Interviewer: The target is thioredoxin, with this sequence: MAHNITDAEFDAKVANAKGLALVDFWAPWCGPCRMLGPEVEKLSEEMAGKIEVFKLNIDENRQTAAKFRIMSIPTIMWFKDGKPVETVMGAVPFELLKEKTTKLLGE

The starting minibinder is: SREADLARARALAERLVDAAARDPEIRANLEANLAYYKREYGELSPEIREIYREFLRLFRERLGRQ

Co-folded model of the target and the binder:
């Protein structure tokens, strides 16, 4: 299950965490973000235990959105041991998310 | 299965293309998404390349006549 995170939680959950994490930067007004949601949720379910999957609302968490210069949404960003390693912009199918995640897990 | 995976990805592509036809902001987002697939094409698996080709075909067919 994808977990909502905030500016306050980001360091502990993502930046200072070991392993692979994905953050979905979204907003309620974003149509494609709502289409991406089920794809991200499917990833979190199928790869539970291998990747931590988070969602960050950019309207409510402006510090983190600014830190990573989120200029368009949805933006999907993978973090490995707290460092950004891959970015995808726009709604994409679960199959692409899984392929990228699997490749990063093998690295 | 492979067929089920392609069907789900095609259904998403159809919804995005339909929404893009009605909303210029969604169209711009979709164009950025297609540019990502194009840039990464050589590194994508054959399955994902097939999904991208279907997505591109739908985009051209329904939005390319603008």
């Amino acid at each position: 299950m994808a977990h909502n995170i905030t500016d306050a939680e980001f360091d502990a959950k993502v930046a200072n965490a070991k392993g692979l994490a994905l953050v979905d930067f979204w907003a309620p007004w974003c149509g494609p973000c709502r289409m991406l949601g089920p794809e991200v949720e499917k990833l979190s379910e199928e790869m539970a235990g291998k990747i931590e999957v988070f969602k960050l609302n950019i309207d409510e968490n402006r510090q983190t959105a600014a830190k990573f210069r989120i200029m368009s949404i949805p933006t999907i960003m993978w973090f490995k041991d707290g460092k950004p390693v891959e970015t995808v912009m726009g709604a994409v199918p679960f199959e692409l998310l899984k392929e990228k995640t699997t490749k990063l897990l093998g690295e | 299965s492979r067929e089920a995976d392609l069907a789900r990805a095609r259904a998403l592509a159809e919804r995005l293309v339909d929404a893009a036809a009605r909303d210029p902001e969604i169209r711009a987002n979709l164009e950025a998404n297609l540019a990502y697939y194009k840039r990464e094409y050589g590194e994508l698996s054959p399955e994902i390349r097939e999904i991208y080709r279907e997505f591109l075909r739908l985009f051209r067919e329904r939005l390319g006549r603008q």

Designer: All the structures and effects here come from a prediction model and may not reflect real binding.

Interviewer: Should I prioritize Asp5 to Leu, in the binder's first helix?

Designer: No, predicted binding falls sharply. Asp5 rests against the target's Glu95, so losing that like-charge pairing looks helpful, yet the model can no longer place the binder reliably. Leucine may suit such charged surroundings poorly, but the contacts don't settle it.

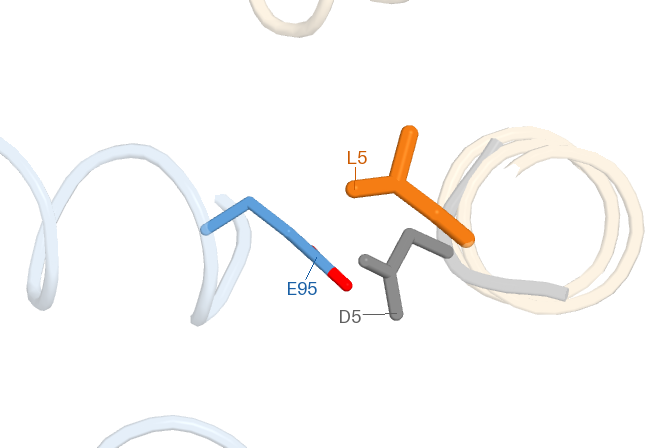
Asp5 to Leu beside target Glu95, with the old side chain gray, the new one orange and target residues blue. The close-ups each come from a single predicted structure, whose polar contacts are dashed; a bond that most other predictions lack is treated as absent in the text.

Interviewer: Is Leu12 to Phe, in the same helix, deleterious?

Designer: No, it is predicted to be advantageous, and it becomes the running best. Leu12 lies against the target's Glu39, Val92 and Pro93. Phenylalanine keeps all three and reaches Ala91 too, so the broader ring probably fills this largely nonpolar patch better. In the second helix, binder Asn29 moves its backbone hydrogen bond from target Ile73 to Ala91.

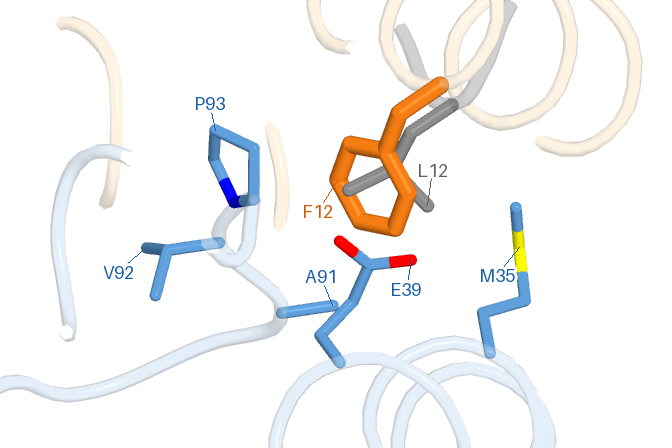
Leu12 to Phe among target Met35, Glu39, Ala91, Val92 and Pro93.

Interviewer: Imagine the running best with only Tyr36 to Gln, in the second helix. How does its affinity compare?

Designer: Predicted affinity is roughly unchanged, so Tyr36 stays. Its hydrogen bond to target Lys100 gives way to one from glutamine to the backbone of target Thr87, while binder Glu40 picks up a salt bridge with Lys100. That looks like an even trade of polar contacts.

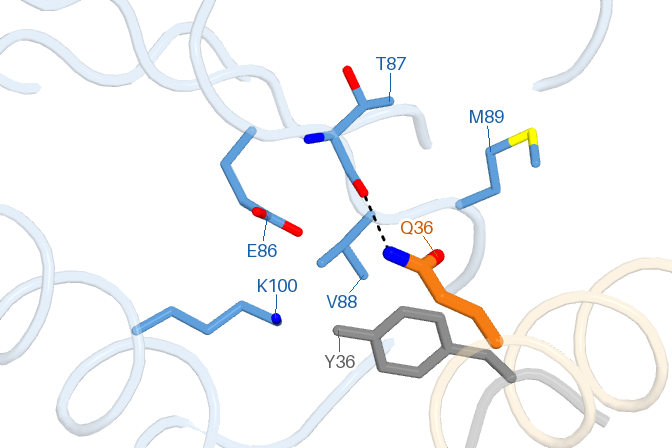
Tyr36 to Gln near target Thr87, Val88 and Lys100.

Interviewer: Should Asn29 to Ser with Tyr36 to Ile be avoided?

Designer: No, the pair boosts predicted binding and is carried forward. The smaller serine loses contact with target Gly90 but still touches Pro32 and bonds to the Ala91 backbone. Isoleucine gives up the hydrogen bond to target Lys100 for nonpolar contact with Val88, and binder Glu40 pairs with Lys100 instead. Either mutation could supply the gain.

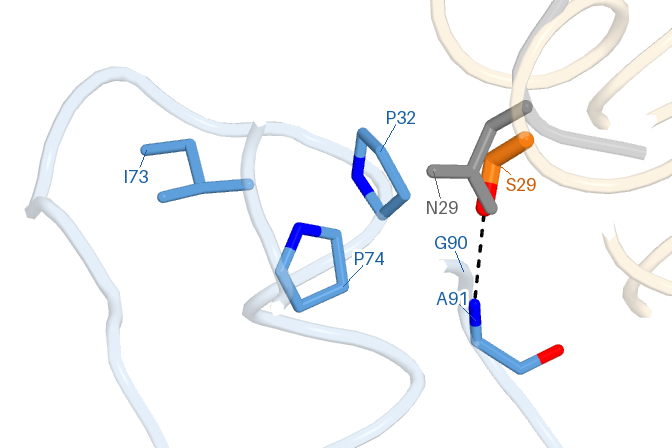
Asn29 to Ser near target Pro32, Gly90 and Ala91.

Interviewer: Is Phe12 to Met, Ala19 to Ile and Glu43 to Lys a variant to make first?

Designer: No, expected binding drops steeply, and no dependable complex emerges. Flexible methionine replaces the ring on the target's Ala91 to Pro93 patch, and isoleucine adds bulk where Ala19 meets target Met35. Position 43, whose backbone bonds to target Lys103, reverses charge. Any of these could be responsible.

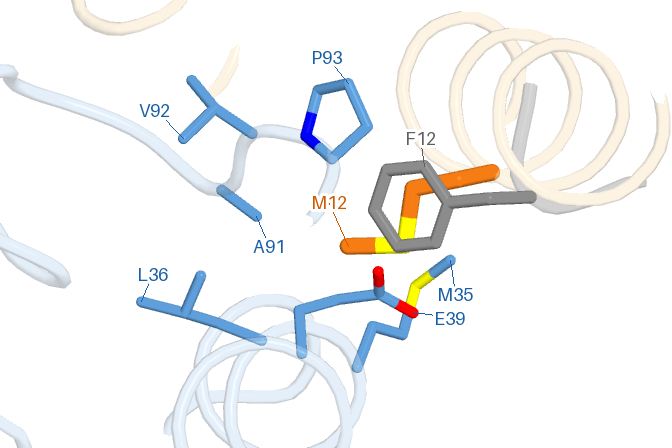
Phe12 to Met near target Glu39, Ala91, Val92 and Pro93.

Interviewer: Does combining Arg8 to Tyr, Glu25 to Ile and Ser45 to His harm binding?

Designer: Yes, severely, according to the prediction, which finds no trustworthy arrangement. Arg8 forms salt bridges with target Glu39 and Glu95, which neutral tyrosine cannot replace. Glu25 sits against target Pro32, and Ser45, in a loop, bonds to target Glu99 through both backbone and side chain. Lost polar contacts are a plausible cause.

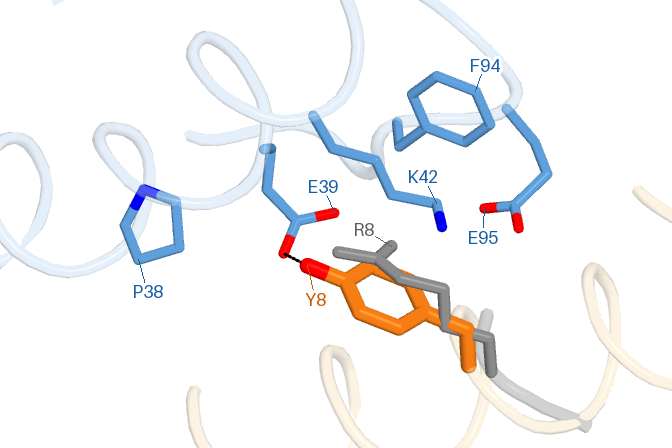
Arg8 to Tyr near target Glu39, Lys42 and Glu95.

Interviewer: Picture the running best with Ala19 to Phe, Ile36 to Phe and Glu40 to Tyr. Where does affinity land?

Designer: Far lower in the model, with the binder's position left uncertain. Rings replace the smaller side chains facing target Met35 and Val88, and Glu40's salt bridge to target Lys100 becomes impossible. Crowding or the lost charge might explain it.

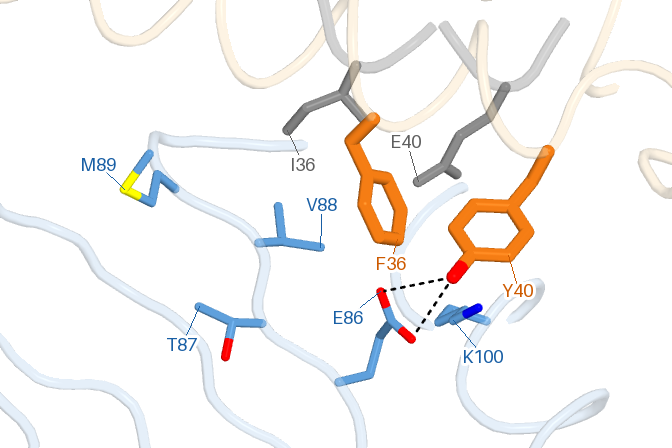
Ile36 to Phe and Glu40 to Tyr near target Glu86, Val88 and Lys100.

Interviewer: Should I steer clear of Arg8 to His, Ala9 to Thr and Ser45 to Pro together?

Designer: Yes, predicted binding collapses, with no credible docking. Histidine is shorter than arginine and mostly neutral, a poor partner for target Glu39 and Glu95. Threonine adds a branch where Ala9 touches Glu95. Proline has neither the backbone NH nor the hydroxyl that serine can offer target Glu99. Their shares can't be separated.

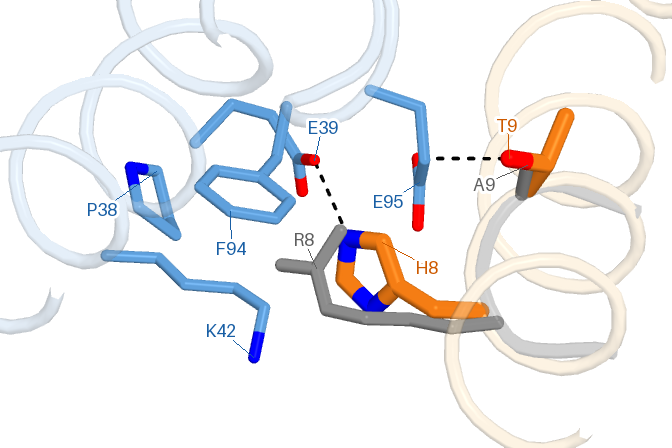
Arg8 to His and Ala9 to Thr near target Glu39, Lys42 and Glu95.

Interviewer: Would you prioritize Asp5 to Thr, Phe12 to Leu and Ser45 to Gly?

Designer: No, the model expects much weaker binding and settles on no clear pose. Threonine removes a like charge near target Glu95, but leucine undoes the earlier gain at position 12, and glycine removes a hydroxyl that bonds to target Glu99. The starting binder docks with Leu12, so that reversal is probably not the whole story.

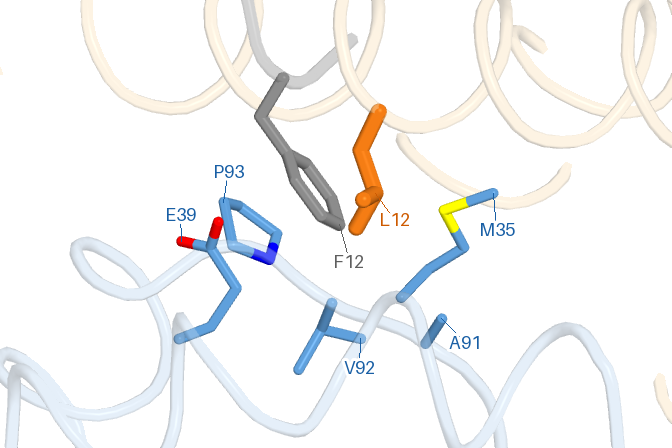
Phe12 to Leu near target Glu39, Ala91, Val92 and Pro93.

Interviewer: Is Ile26 to Arg with Glu40 to Lys deleterious?

Designer: Yes, strongly so in the prediction, and the binding mode is unresolved. Ile26, in the second helix, covers target Gly31, Pro32 and Met35, a nonpolar surface unlikely to welcome a charge. Lysine at 40 removes the like-charge pairing with target Glu86 but could repel Lys100, its former partner.

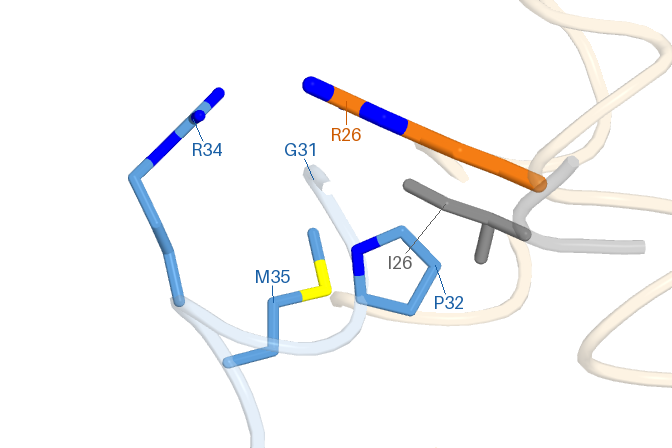
Ile26 to Arg near target Gly31, Pro32, Arg34 and Met35.

Interviewer: Suppose a variant differs only by Ala9 to Gly, Ile26 to Phe and Phe59 to Tyr. How does it compare?

Designer: Its predicted affinity is higher, making it the running best. Phe26 covers the same target residues as isoleucine, Gly31, Pro32 and Met35, perhaps more fully. Gly9 only grazes target Glu95, and position 59 has no lasting target contact either way. Binder Phe12 now reaches target Met35, and binder Arg15 forms a salt bridge with target Glu39. No single mutation can take the credit.

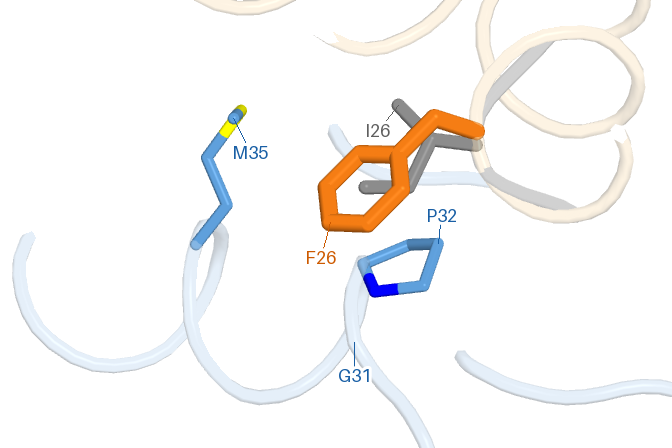
Ile26 to Phe against target Gly31, Pro32 and Met35.

Interviewer: Should I avoid Asp5 to Glu, Lys38 to Arg and Glu47 to Lys?

Designer: No, computed binding improves, and all three are kept. The longer Glu5 still lies against target Glu95, but sheds the close like-charge pairing and forms a salt bridge with target Lys98. Binder Tyr52 also gains contact with target Pro93. Positions 38 and 47 have no steady hold on the target, so Glu5 is the likeliest contributor, though it isn't isolated.

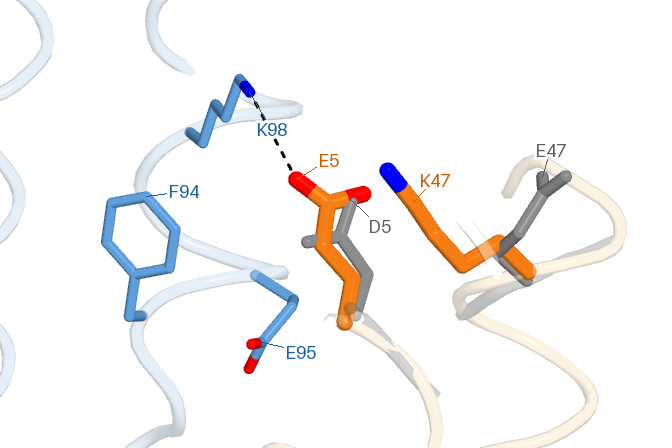
Asp5 to Glu and Glu47 to Lys, with target Phe94, Glu95 and Lys98.

Interviewer: Does Ile36 to Phe on its own deserve priority?

Designer: No, predicted binding falls, so isoleucine stays. Ile36 now rests on target Leu96, and the ring adds Val88 and Lys100. However, binder Asn33 loses target Val92, and binder Tyr52 loses Pro93. The ring may gain its own contacts at the expense of packing elsewhere.

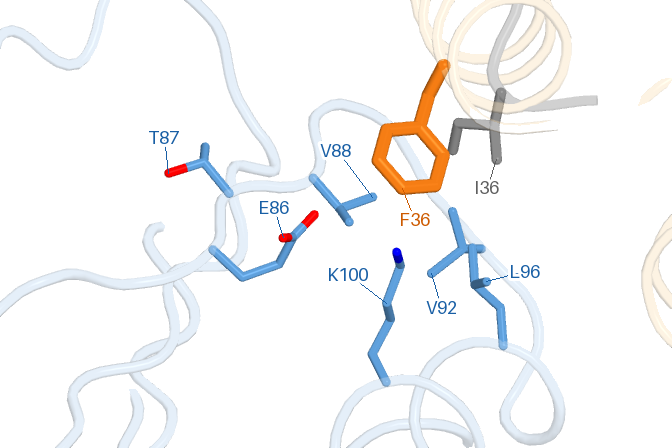
Ile36 to Phe near target Val88, Val92, Leu96 and Lys100.

Interviewer: Is Ser45 to Phe alone harmful?

Designer: Yes, the predicted loss is large, and the model can't dock the binder with any certainty. Phenylalanine removes the hydroxyl that bonds to target Glu99, and its bulk may disturb the backbone bond too. That suggests the loop needs a small polar residue, consistent with the variants carrying histidine, proline or glycine there.

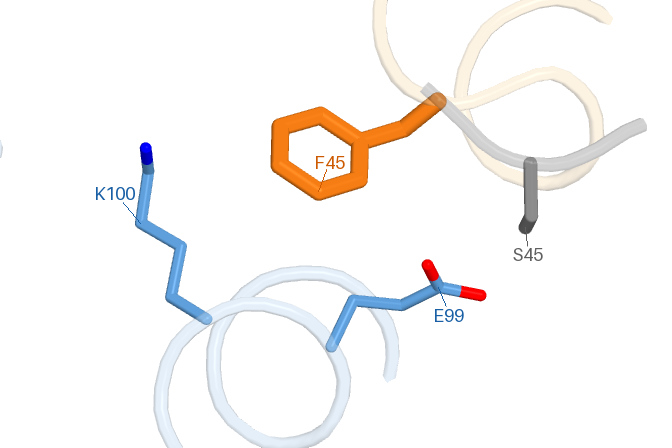
Ser45 to Phe near target Glu99 and Lys100.

Interviewer: Imagine adding Phe12 to Asn, Phe26 to Leu and Leu44 to Asn. What happens to affinity?

Designer: It is predicted to be much lower, with no convincing pose. Both rings flanking target Met35 go, and a small polar residue now faces the Ala91 to Pro93 patch. Leu44, in the loop, only brushes target Leu96 and Glu99. Lost nonpolar packing is my best guess.

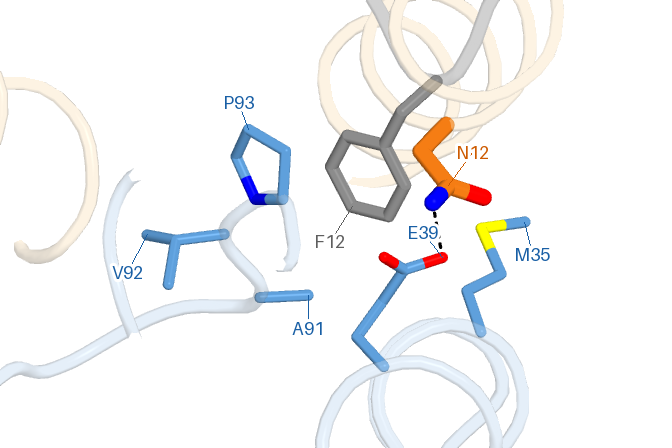
Phe12 to Asn near target Met35, Glu39, Ala91, Val92 and Pro93.

Interviewer: Should Gly9 to Tyr be avoided?

Designer: Yes, modelled binding drops heavily. Glycine hardly touches target Glu95, and tyrosine gains contact with Pro93. But binder Glu5 loses its salt bridge to target Lys98, Glu25 its bond to the target Gly31 backbone, and Ile36 its contact with target Leu96. Such scattered losses suggest that the ring pushes the binder out of its seat.

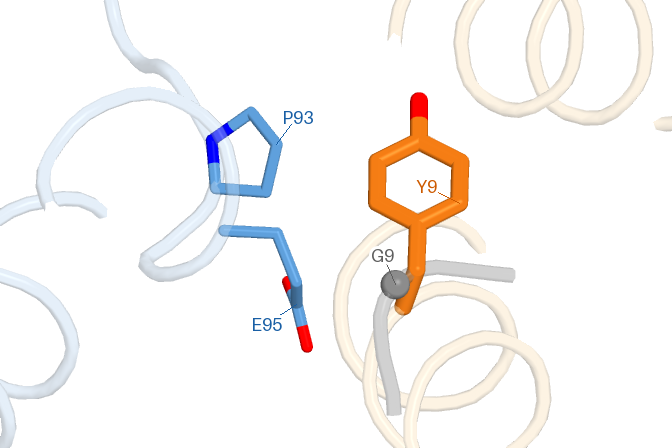
Gly9 to Tyr near target Pro93 and Glu95.

Interviewer: Should I put Phe12 to Tyr, Glu40 to Tyr and Ile51 to Arg high on my list?

Designer: No, predicted binding is far weaker, and the binder shifts. Tyr12 keeps the ring's contacts and adds a hydrogen bond to the target Met35 backbone. Tyr40, though, loses the salt bridge to target Lys100, and Arg51, in the third helix, gives up isoleucine's packing against target Glu95. Binder Glu5 also parts from target Lys98. The new bond apparently can't offset all that.

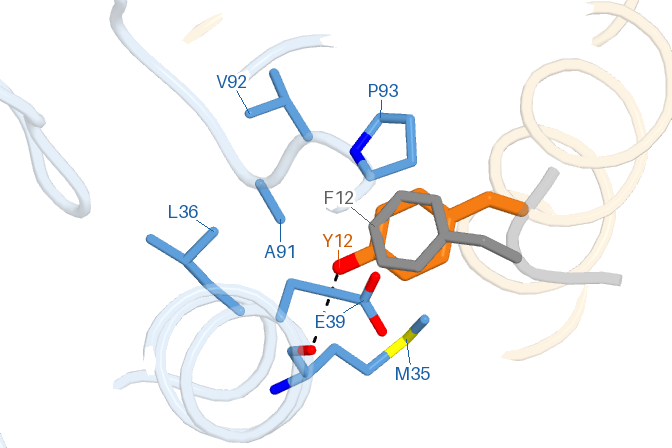
Phe12 to Tyr near target Met35, Glu39, Ala91, Val92 and Pro93.

Interviewer: Are Glu5 to Lys, Arg15 to His and Ser29 to Thr deleterious together?

Designer: Yes, very much so in the prediction, which yields no reliable complex. Lysine puts a positive charge near target Lys98, histidine is unlikely to keep the salt bridge to target Glu39, and threonine adds a methyl where serine bonds to the target Ala91 backbone. Each might contribute.

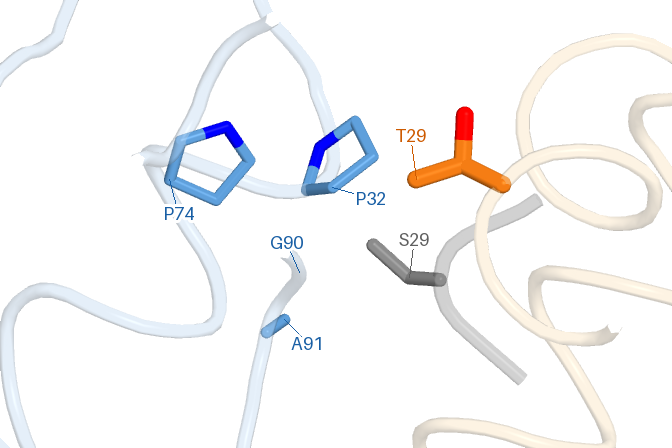
Ser29 to Thr, laid onto the earlier design's pose, near target Pro32, Gly90 and Ala91.

Interviewer: Which design comes out best overall?

Designer: The variant that introduces Glu5, Arg38 and Lys47, on top of Gly9, Phe12, Phe26, Ser29, Ile36 and Tyr59. It is confidently placed and predicted to bind far better than the starting binder.

Its sequence is: SREAELARGRAFAERLVDAAARDPEFRASLEANLAIYRREYGELSPKIREIYREFLRLYRERLGRQ

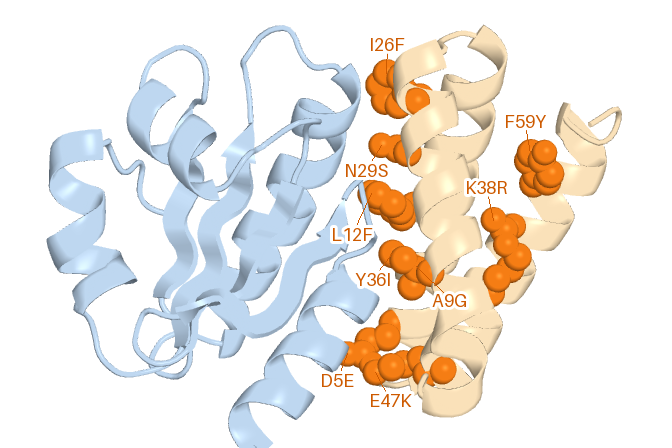
The final complex, with the target pale blue, the binder pale orange and the side chains that differ from the start as orange spheres.

Interviewer: What does this target want from a binder?

Designer: The predictions favor a nonpolar center. Binder Phe12 covers target Met35 and Ala91 to Pro93, and Phe26 covers Gly31, Pro32 and Met35. Binder Leu16, Ile48, Ile51, Tyr52 and Phe55 complete the packing, while Ser29 and Asn33 bond to the target's Ala91 backbone.

Around that center, they favor matched charges: binder Glu5 with target Lys98, Arg8 and Arg15 with target Glu39, and Glu40 with target Lys100. Most of that evidence comes from combined mutations. They also favor a tiny residue at binder position 9, isoleucine over phenylalanine at 36, and serine at 45 for target Glu99.

They argue against leucine at 5, large rings at 9 or 45 and, less certainly, breaking the salt bridges or putting charges on the nonpolar center.